Client: Which surface does the binder cover? The target is a bacterial protein containing an AsnC/Lrp ligand binding domain, and the binder is an antibody Fv.

Target: MMSAYVLVQLGDVSGWSDVDELHHALHAVSGVKTVHLLAGPTDIMLYVEAADQMGLVNVVAAVRGLKGVRSTDTRIVMPM

Starting design: VH: EVQLVESGGGLVKPGGSLKLSCAASGFIFSILFMSWVRQTPEKRLEWVAMIWPNGSRTYYPDSVKGRFTISRDNAKNTLYLQMSSLRSEDTAMYYCARLQREYSLDYWGQGTLVTVSA VL: DIQMTQSPASQSASLGESVTITCLASQTIRSWLAWYQQKPGKSPQLLIYAASNLADGVPSRFSGSGSGTKFSFKISSLQAEDFVSYYCQQHSSYPETFGGGTKLEIK

Modelled complex:
């Protein structure tokens, strides 16, 4: 089990409906557990889980492919 | 209690500039989206600007884009609207408003009057 | 831009009656519509958000309905303080446009 926080920057948006559509689309990505709109400087923070490293790569790739995502930054959770 | 108090309105000639201020209190200003909305003498309501909580994103209708700049100072709990190249059609009561309740404008200030005439 | 066509522009009614105000959007706004009340000399106040939800402290005689492009706002059992102006606003897409308003007058 691997987990990460994925910091998402929004692309161009034309209204609140675009933000809402992305929010729903992010929740629909397998492995995305939480989706939060932030006050900034990061626009959206995801918590994601995957079975292994390839699974995490696939989750991030699916997120990056969504309309309205400009960029992502993955912060892998280290075991303590 | 929530308060939004606009100031800086007045009489200005076409082509002139004004800077409006909106002092906020009674809520956590730094985490809320804020807007300026104006009401014309004909009582039409027009959205004129919106800003994200940290100031990172701003939005304008084409009618004011390039002439108006919304900004905020979260340390001072203050919202601003810098207006330049003013036209007679910019004559209106200018309200600041906060976005809550599914991004609707759930609280409005009392407004500040801007009159643009030769 | 999304145009909001609000009707009627004015309406006369008596105390205790019900009235309905309509807003039509030029394209779908799903449920991203708010209703505001404006008393003379005052700023607008939020009554209804997300098409049908009452804002805090708003009397239950106010209601909203609709989705897509057609929205209705109803006041049941009109009170004296209700004879003021009402506006709809879409916030689906920028610019977030308002309807032209409805002035409600006592007969």
């Amino acid at each position: 089990m691997m987990s990460a926080y994925v910091l998402v920057q929004l692309g161009d948006v034309s209204g609140w409906s675009d933000v809402d559509e992305l929010h729903h689309a992010l929740h629909a990505v397998s492995g995305v557990k939480t989706v939060h709109l932030l006050a900034g400087p990061t626009d959206i923070m995801l918590y994601v889980e995957a079975a292994d490293q390839m699974g995490l790569v696939n989750v991030v790739a699916a997120v990056r492919g969504l309309k309205g995502v400009r960029s992502t930054d993955t912060r892998i959770v280290m075991p303590m | 209690e929530v308060q939004l108090v606009e100031s800086g309105g007045g009489l200005v000639k076409p082509g002139g500039s004004l800077k409006l201020s909106c002092a906020a209190s009674g809520f956590i200003f730094s985490i809320l989206f804020m807007s300026w909305v104006r009401q014309t003498p004909e009582k039409r309501l027009e959205w004129v600007a919106m800003i994200w909580p940290n100031g990172s994103r701003t939005y304008y209708p084409d009618s004011v884009k390039g002439r108006f700049t919304i900004s905020r100072d979260n340390a001072k709990n203050t919202l601003y609207l810098q207006m330049s190249s003013l036209r007679s059609e910019d004559t209106a009561m200018y309200y600041c408003a906060r976005l809550q309740r599914e991004y609707s404008l759930d609280y409005w200030g009392q407004g500040t009057l801007v009159t643009v005439s030769a | 831009d999304i145009q909001m066509t609000q009707s009627p522009a004015s309406q006369s009614a008596s105390l205790g009656e019900s009235v309905t105000i309509t807003c039509l959007a030029s394209q779908t706004i799903r449920s991203w519509l708010a209703w505001y009340q404006q008393k003379p000399g005052k700023s607008p106040q939020l009554l209804i958000y997300a098409a049908s939800n009452l804002a805090d402290g708003v009397p239950s005689r106010f209601s909203g309905s609709g989705s897509g492009t057609k929205f209705s706002f109803k006041i049941s059992s009109l009170q004296a303080e209700d004879f003021v102006s009402y506006y709809c606003q879409q916030h689906s897409s920028y610019p977030e446009t308002f309807g032209g308003g409805t002035k409600l007058e006592i007969k």

Consultant: It covers a loop and helix running from Leu10 to Glu21, plus a neighbouring patch from Leu37 to Asp43. Numbering is sequential along each chain. Binder residues are marked heavy or light, and unmarked ones are the target's. All structures and binding effects here are computed, not measured.

Client: Is the target predicted to be bound less tightly after mutating heavy serine 30 to histidine and heavy tyrosine 103 to leucine?

Consultant: Yes, less tightly. Heavy Ser30 only grazes Ala39, while heavy Tyr103 rests against Trp16. The variant has no reliable placement on the target. Losing the aromatic ring may matter, but either mutation could be responsible.

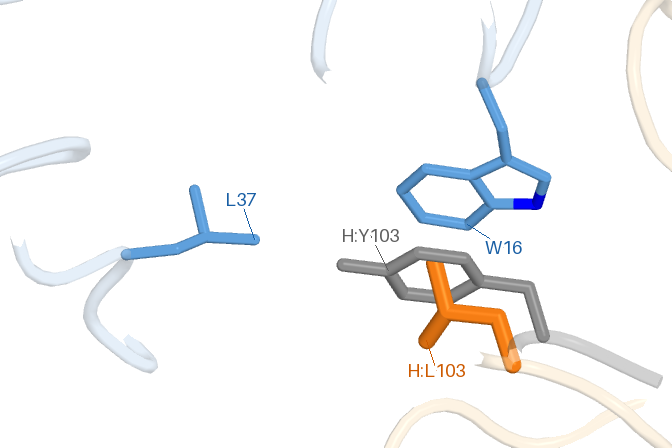
Heavy tyrosine 103 to leucine near Trp16 and Leu37, with the old side chain gray, the new one orange and target residues blue. Dashes in these pictures mark polar contacts in a single prediction; only those that persist from model to model count as bonds in the text.

Client: Say we mutate light arginine 30 to proline. Predicted gain, loss, or no real change?

Consultant: Loss. The arginine forms a salt bridge with Asp20, and with proline the binding geometry becomes uncertain. Proline removes the charge and constrains the backbone, and either could hurt.

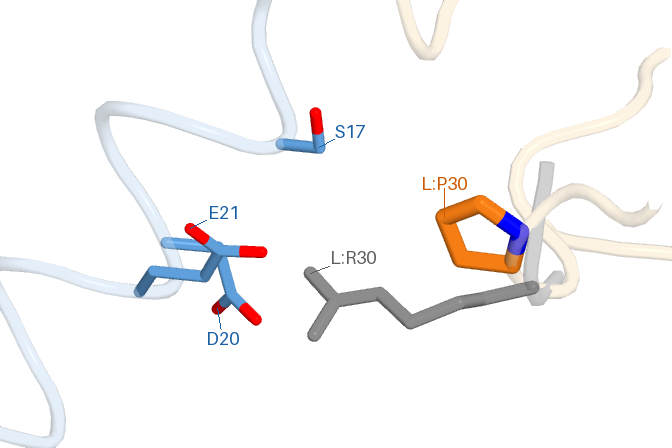
Light arginine 30 to proline near Ser17, Asp20 and Glu21.

Client: With heavy tyrosine 59 to serine and light serine 92 to asparagine, is modelled binding tightened or loosened?

Consultant: Seemingly neither. Heavy Ser59 gives up the contact with Val13. Light Asn92 loses a side-chain hydrogen bond to Ser17 but keeps the backbone bonds to Trp16 and Ser17, which may be the more important ones.

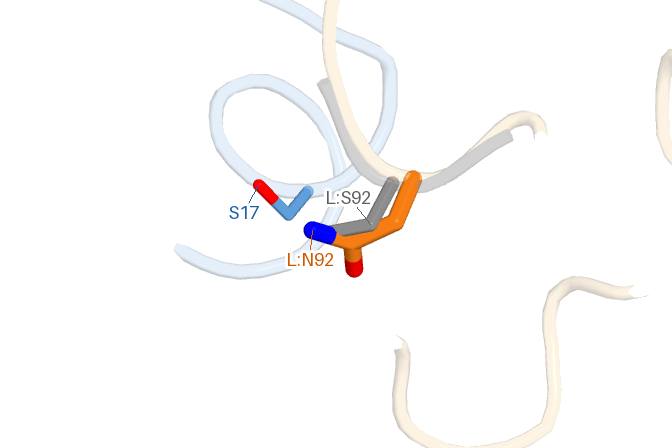
Light serine 92 to asparagine beside Ser17.

Client: How would you classify heavy serine 30 to tryptophan with heavy tyrosine 59 to serine?

Consultant: Neutral for predicted affinity. The tryptophan makes fuller contact with Ala39, while the Val13 contact goes again, as does heavy Trp52's with Asp43. The starting design remains the best design so far.

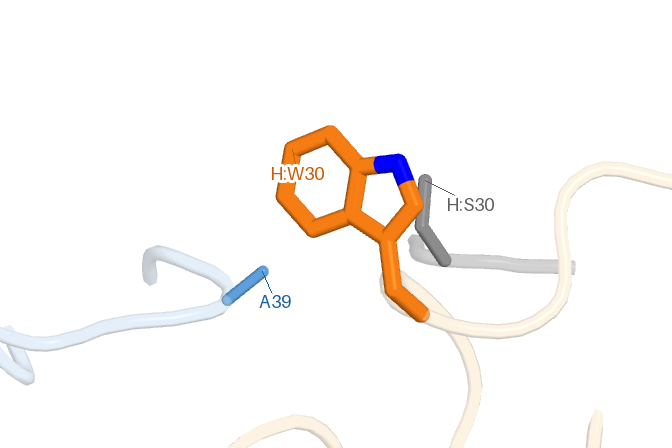
Heavy serine 30 to tryptophan beside Ala39.

Client: Does light tyrosine 94 to asparagine improve predicted recognition?

Consultant: No, recognition is essentially unaffected. Asparagine keeps the backbone hydrogen bond and contact with Ser14. It loses the contact with Gly15, and light Glu96 loses its hydrogen bond to Trp16. A ring is apparently not obligatory here.

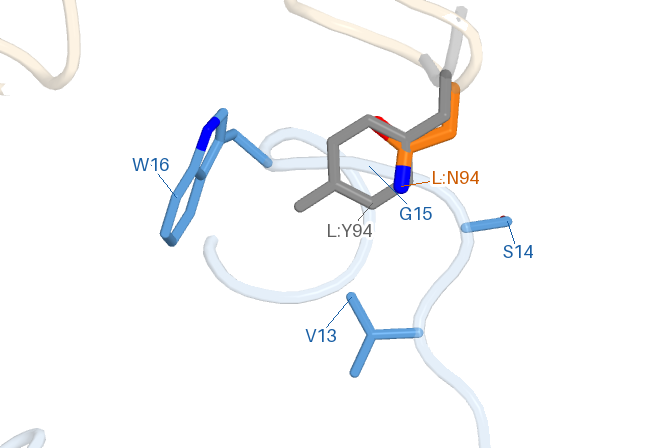
Light tyrosine 94 to asparagine near Val13, Ser14, Gly15 and Trp16.

Client: Take light arginine 30 to lysine, tryptophan 32 to leucine, tyrosine 94 to leucine and glutamate 96 to tryptophan. Is that bad news for predicted binding?

Consultant: Yes, very bad news. The original residues engage Asp20, Trp16, Ser14 and Gly15, and the variant has no dependable binding arrangement. Replacing the glutamate that hydrogen-bonds to Trp16 with a bulky ring could crowd the site, but no mutation is isolated.

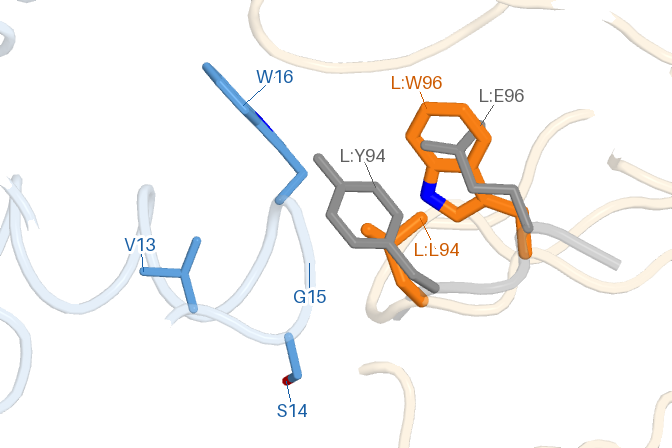
Light tyrosine 94 to leucine and glutamate 96 to tryptophan near Val13, Ser14, Gly15 and Trp16.

Client: Should we expect a weaker hold after heavy phenylalanine 33 to tyrosine and light tyrosine 94 to leucine?

Consultant: Yes, a weaker one. Heavy Phe33 lies against Trp16 and light Tyr94 against Ser14 and Gly15; the new contacts are uncertain. The added hydroxyl or the branched leucine may fit poorly.

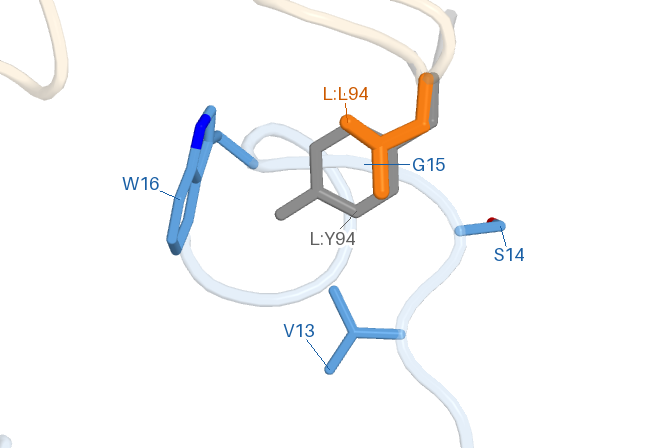
Light tyrosine 94 to leucine near Val13, Ser14, Gly15 and Trp16.

Client: Suppose we introduce light serine 92 to glycine. Any predicted gain or loss?

Consultant: No real change. Glycine loses the bonds involving either serine's side chain but keeps the backbone-to-backbone bonds with Trp16 and Ser17. As with asparagine, the main chain seems to do the work.

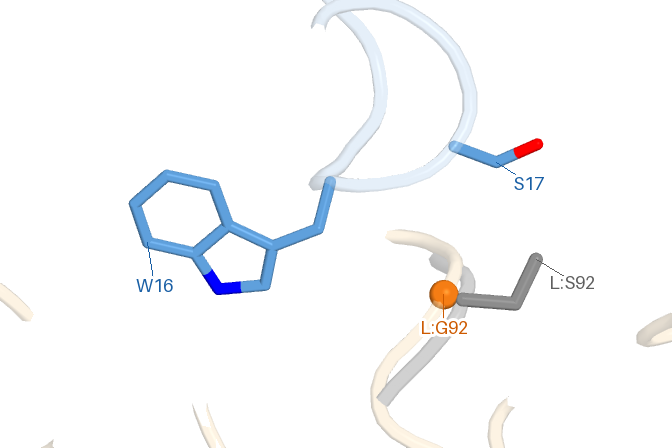
Light serine 92 to glycine beside Trp16 and Ser17.

Client: Do heavy phenylalanine 33 to histidine, methionine 50 to glutamate, arginine 57 to proline and tyrosine 103 to arginine tighten or loosen modelled binding?

Consultant: Apparently neither. Heavy His33 only skims Trp16 and heavy Glu50 loses touch with it, though heavy Arg103 keeps contact. Heavy Pro57 gives up the Asp43 salt bridge and hydrogen bonds to the Leu10 and Gly11 backbone. Relieving repulsion from Arg70 and gaining a heavy Trp52 contact with Val19 might compensate, but the contacts don't fully explain this tolerance.

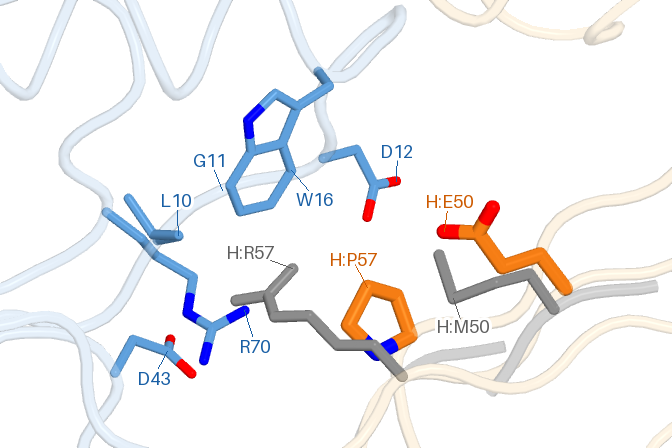
Heavy arginine 57 to proline and methionine 50 to glutamate near Leu10, Gly11, Asp12, Trp16, Asp43 and Arg70.

Client: Is heavy glutamine 100 to threonine with light tryptophan 32 to tyrosine predicted to enhance affinity, reduce it, or be neutral?

Consultant: To enhance it, making this the best design so far. Light Trp32 lies against Trp16 and Asp20; tyrosine lies against Ser17 and Asp20 and adds a hydrogen bond to the latter. A hydroxyl plausibly suits that acidic spot. Heavy position 100 has no lasting contact either way, but could contribute indirectly.

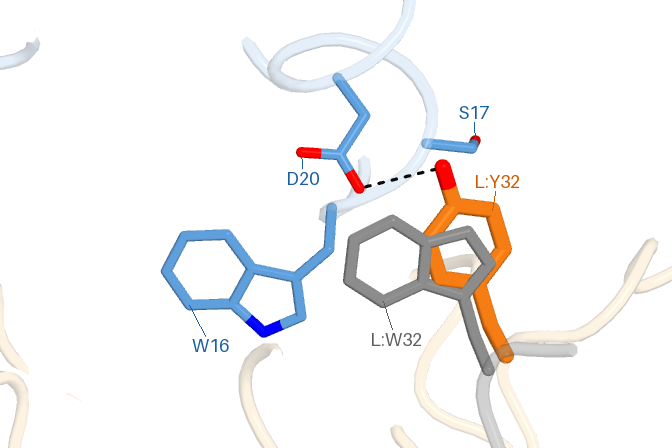
Light tryptophan 32 to tyrosine near Trp16, Ser17 and Asp20.

Client: Building on that, does heavy tyrosine 103 to phenylalanine improve computed recognition?

Consultant: No, it stays about the same, so we keep tyrosine. Both rings rest against Trp16, suggesting the hydroxyl adds little.

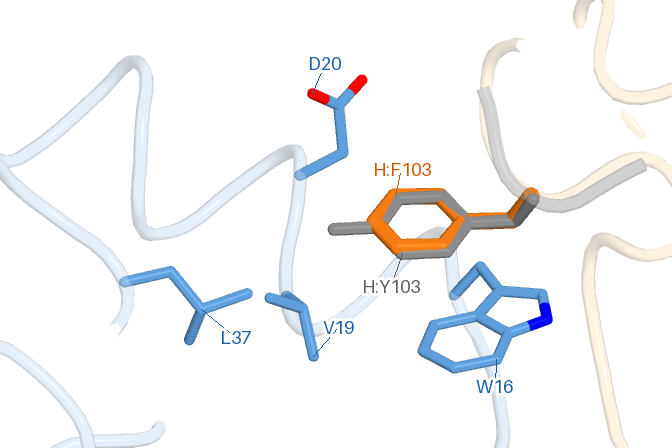
Heavy tyrosine 103 to phenylalanine near Trp16, Val19, Asp20 and Leu37.

Client: Do heavy phenylalanine 33 to isoleucine and arginine 57 to serine spell trouble for predicted binding?

Consultant: Yes, serious trouble. They remove a ring touching Trp16 and the side chain bonding to Leu10, Gly11 and Asp43, and no clear binding mode emerges. An earlier variant tolerates replacing both, so the particular substitutes or their surroundings probably matter.

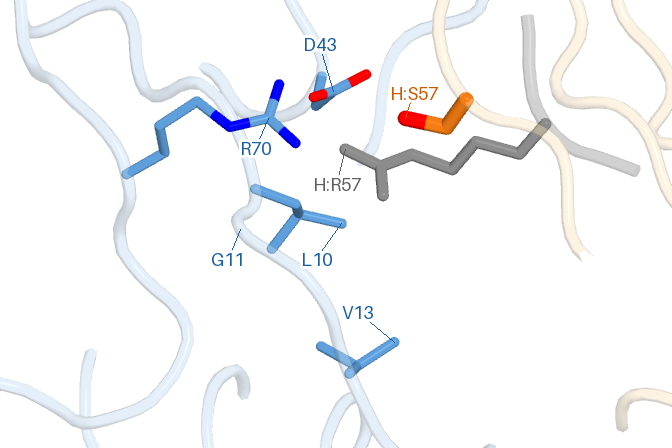
Heavy arginine 57 to serine near Leu10, Gly11, Val13, Asp43 and Arg70.

Client: Is binding expected to weaken after heavy tryptophan 52 to phenylalanine, arginine 101 to tyrosine and glutamate 102 to glutamine, plus light tyrosine 94 to arginine?

Consultant: Yes, it weakens. Heavy Trp52 contacts Leu10 and light Tyr94 lines Val13 to Gly15, while the other two make no stable contact. The variant cannot be placed with confidence. A smaller ring or a charge against that uncharged stretch might be responsible.

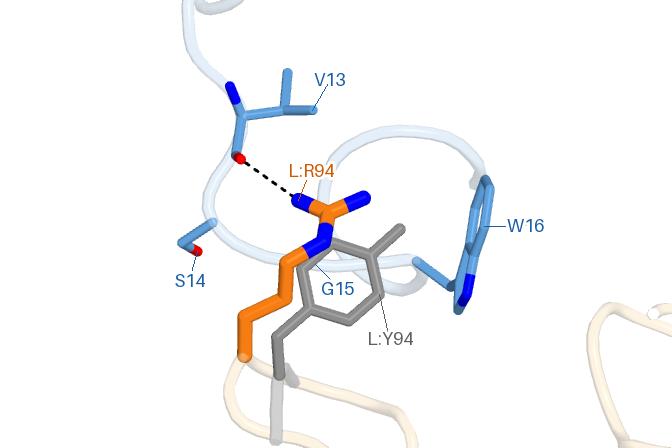
Light tyrosine 94 to arginine near Val13, Ser14, Gly15 and Trp16.

Client: Say we make heavy tyrosine 59 to leucine and light glutamate 96 to tyrosine. Predicted gain, loss, or neither?

Consultant: A large loss. Heavy Tyr59 hydrogen-bonds to the Val13 backbone and light Glu96 to Trp16; afterwards the interface is unresolved. Since serine is tolerated at heavy 59 earlier, suspicion falls on another bulky ring at light 96, without proof.

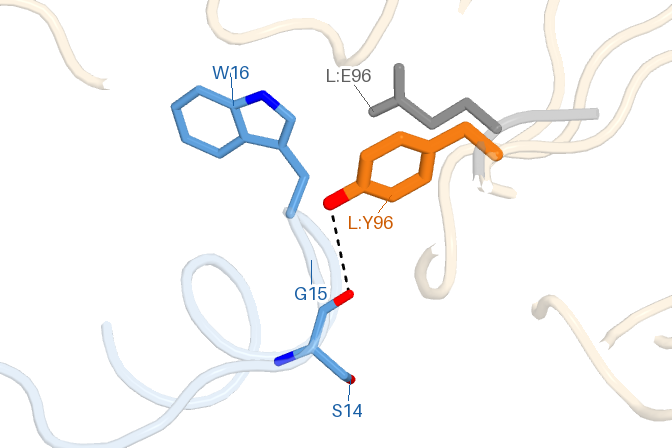
Light glutamate 96 to tyrosine near Ser14, Gly15 and Trp16.

Client: With heavy phenylalanine 33 to tyrosine, tryptophan 52 to phenylalanine and arginine 57 to tyrosine, plus light tyrosine 94 to leucine, is modelled binding tighter or looser?

Consultant: Much looser, by the look of it. Partners of Trp16, Leu10, Asp43 and Ser14 all change, leaving no trustworthy arrangement. Three of these mutations appear in earlier setbacks, but never alone.

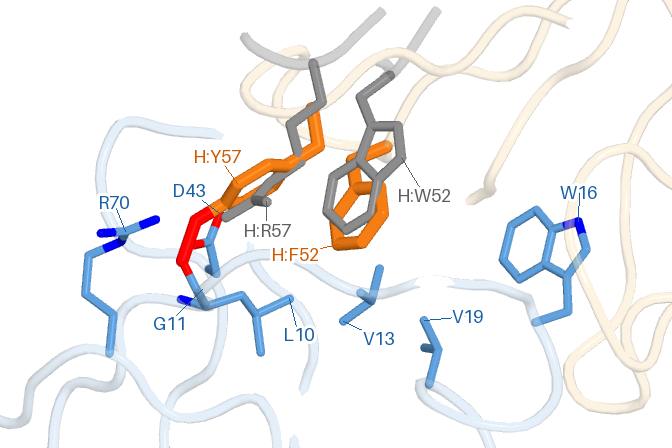
Heavy arginine 57 to tyrosine and tryptophan 52 to phenylalanine near Leu10, Gly11, Val13, Trp16, Val19, Asp43 and Arg70.

Client: How would you classify heavy leucine 99 to threonine?

Consultant: Affinity-enhancing in the prediction, and now the best design so far. Leucine touches Trp16, whereas threonine has no consistent target contact, and heavy Trp52 gains one with Val19. The smaller side chain may let the target settle differently, though the contacts don't establish that.

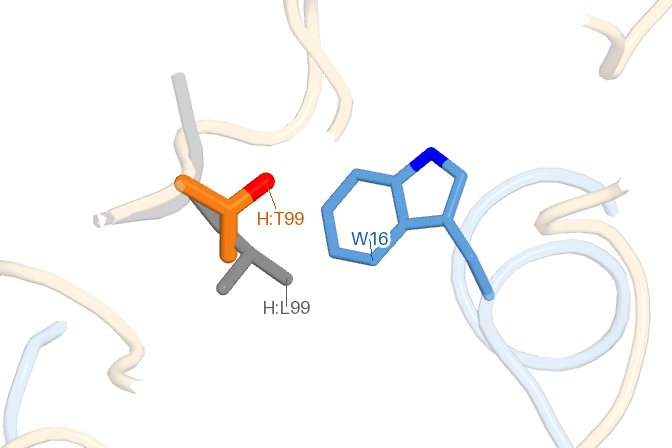
Heavy leucine 99 to threonine beside Trp16.

Client: From there, do light tyrosine 32 to tryptophan and tyrosine 94 to valine improve predicted recognition?

Consultant: No, it worsens sharply, and the binder's position becomes uncertain. The reversal removes the hydroxyl bonding to Asp20, and valine replaces the ring along Ser14 and Gly15. The starting design accommodates light Trp32, so branched valine may share the blame.

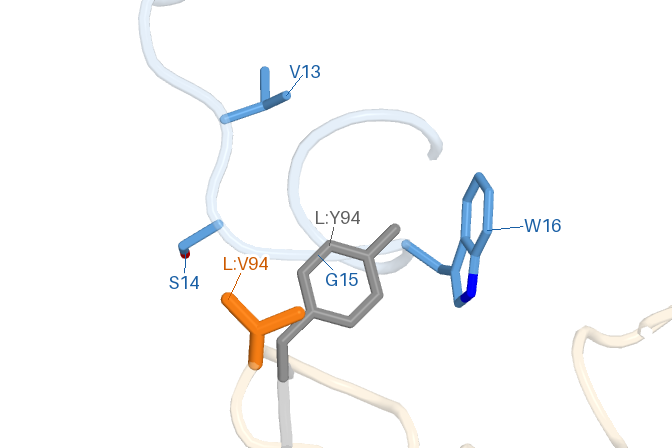
Light tyrosine 94 to valine near Val13, Ser14, Gly15 and Trp16.

Client: Are heavy isoleucine 31 to leucine, leucine 32 to serine and glutamate 102 to lysine, plus light tyrosine 94 to phenylalanine, bad news for predicted binding?

Consultant: No, good news, and all four are kept. Light Phe94 retains the Ser14 and Gly15 interactions and adds contact with Trp16. Heavy 31 still just brushes Ala39, and heavy 32 and 102 still lack regular contacts. Lysine might suit the acidic helix better than glutamate, but the credit cannot be divided.

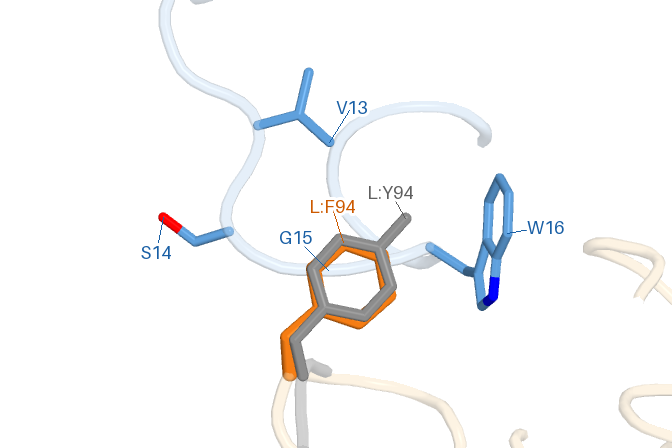
Light tyrosine 94 to phenylalanine near Val13, Ser14, Gly15 and Trp16.

Client: Which design is best overall?

Consultant: That last variant. It is predicted to bind far better than the start, with moderate confidence in its interface. It carries heavy Leu31, Ser32, Thr99, Thr100 and Lys102, and light Tyr32 and Phe94.

Final design: VH: EVQLVESGGGLVKPGGSLKLSCAASGFIFSLSFMSWVRQTPEKRLEWVAMIWPNGSRTYYPDSVKGRFTISRDNAKNTLYLQMSSLRSEDTAMYYCARTTRKYSLDYWGQGTLVTVSA VL: DIQMTQSPASQSASLGESVTITCLASQTIRSYLAWYQQKPGKSPQLLIYAASNLADGVPSRFSGSGSGTKFSFKISSLQAEDFVSYYCQQHSSFPETFGGGTKLEIK

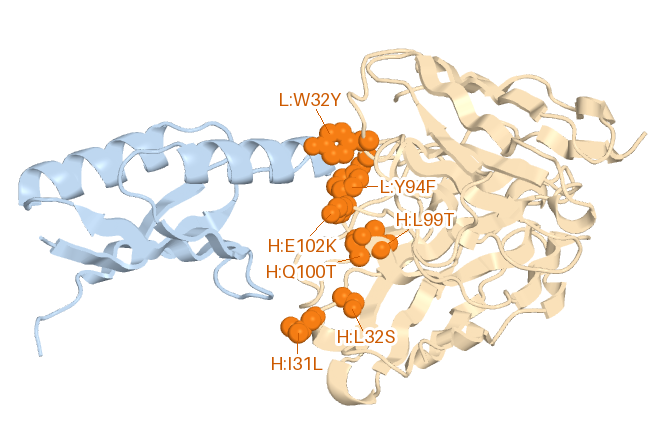
The whole final complex, with the target pale blue, the binder pale orange and side chains that differ from the start as orange spheres.

Client: What does this target want from a binder?

Consultant: The predictions favor surrounding Trp16 with nonpolar surfaces, here heavy Phe33, heavy Met50 and light Phe94, plus a hydrogen bond from light Glu96. Nearby, threonine beats leucine at heavy 99. The acidic helix suits donors and positive charges: in the final design light Tyr32 and heavy Arg101 engage Asp20, and light Arg30 pairs with Glu21. Light 92 and 94 supply backbone hydrogen bonds, with some side-chain freedom. Heavy Trp52, Asn54, Arg57 and Tyr59 cover Leu10, Ala39, Asp43 and Val13, though the last two can be replaced in some settings.

The predictions argue against proline at light 30. More tentatively, because these appear only in combinations, they disfavor bulky rings at light 96, leucine, valine or arginine at light 94, tyrosine or isoleucine at heavy 33, and phenylalanine at heavy 52.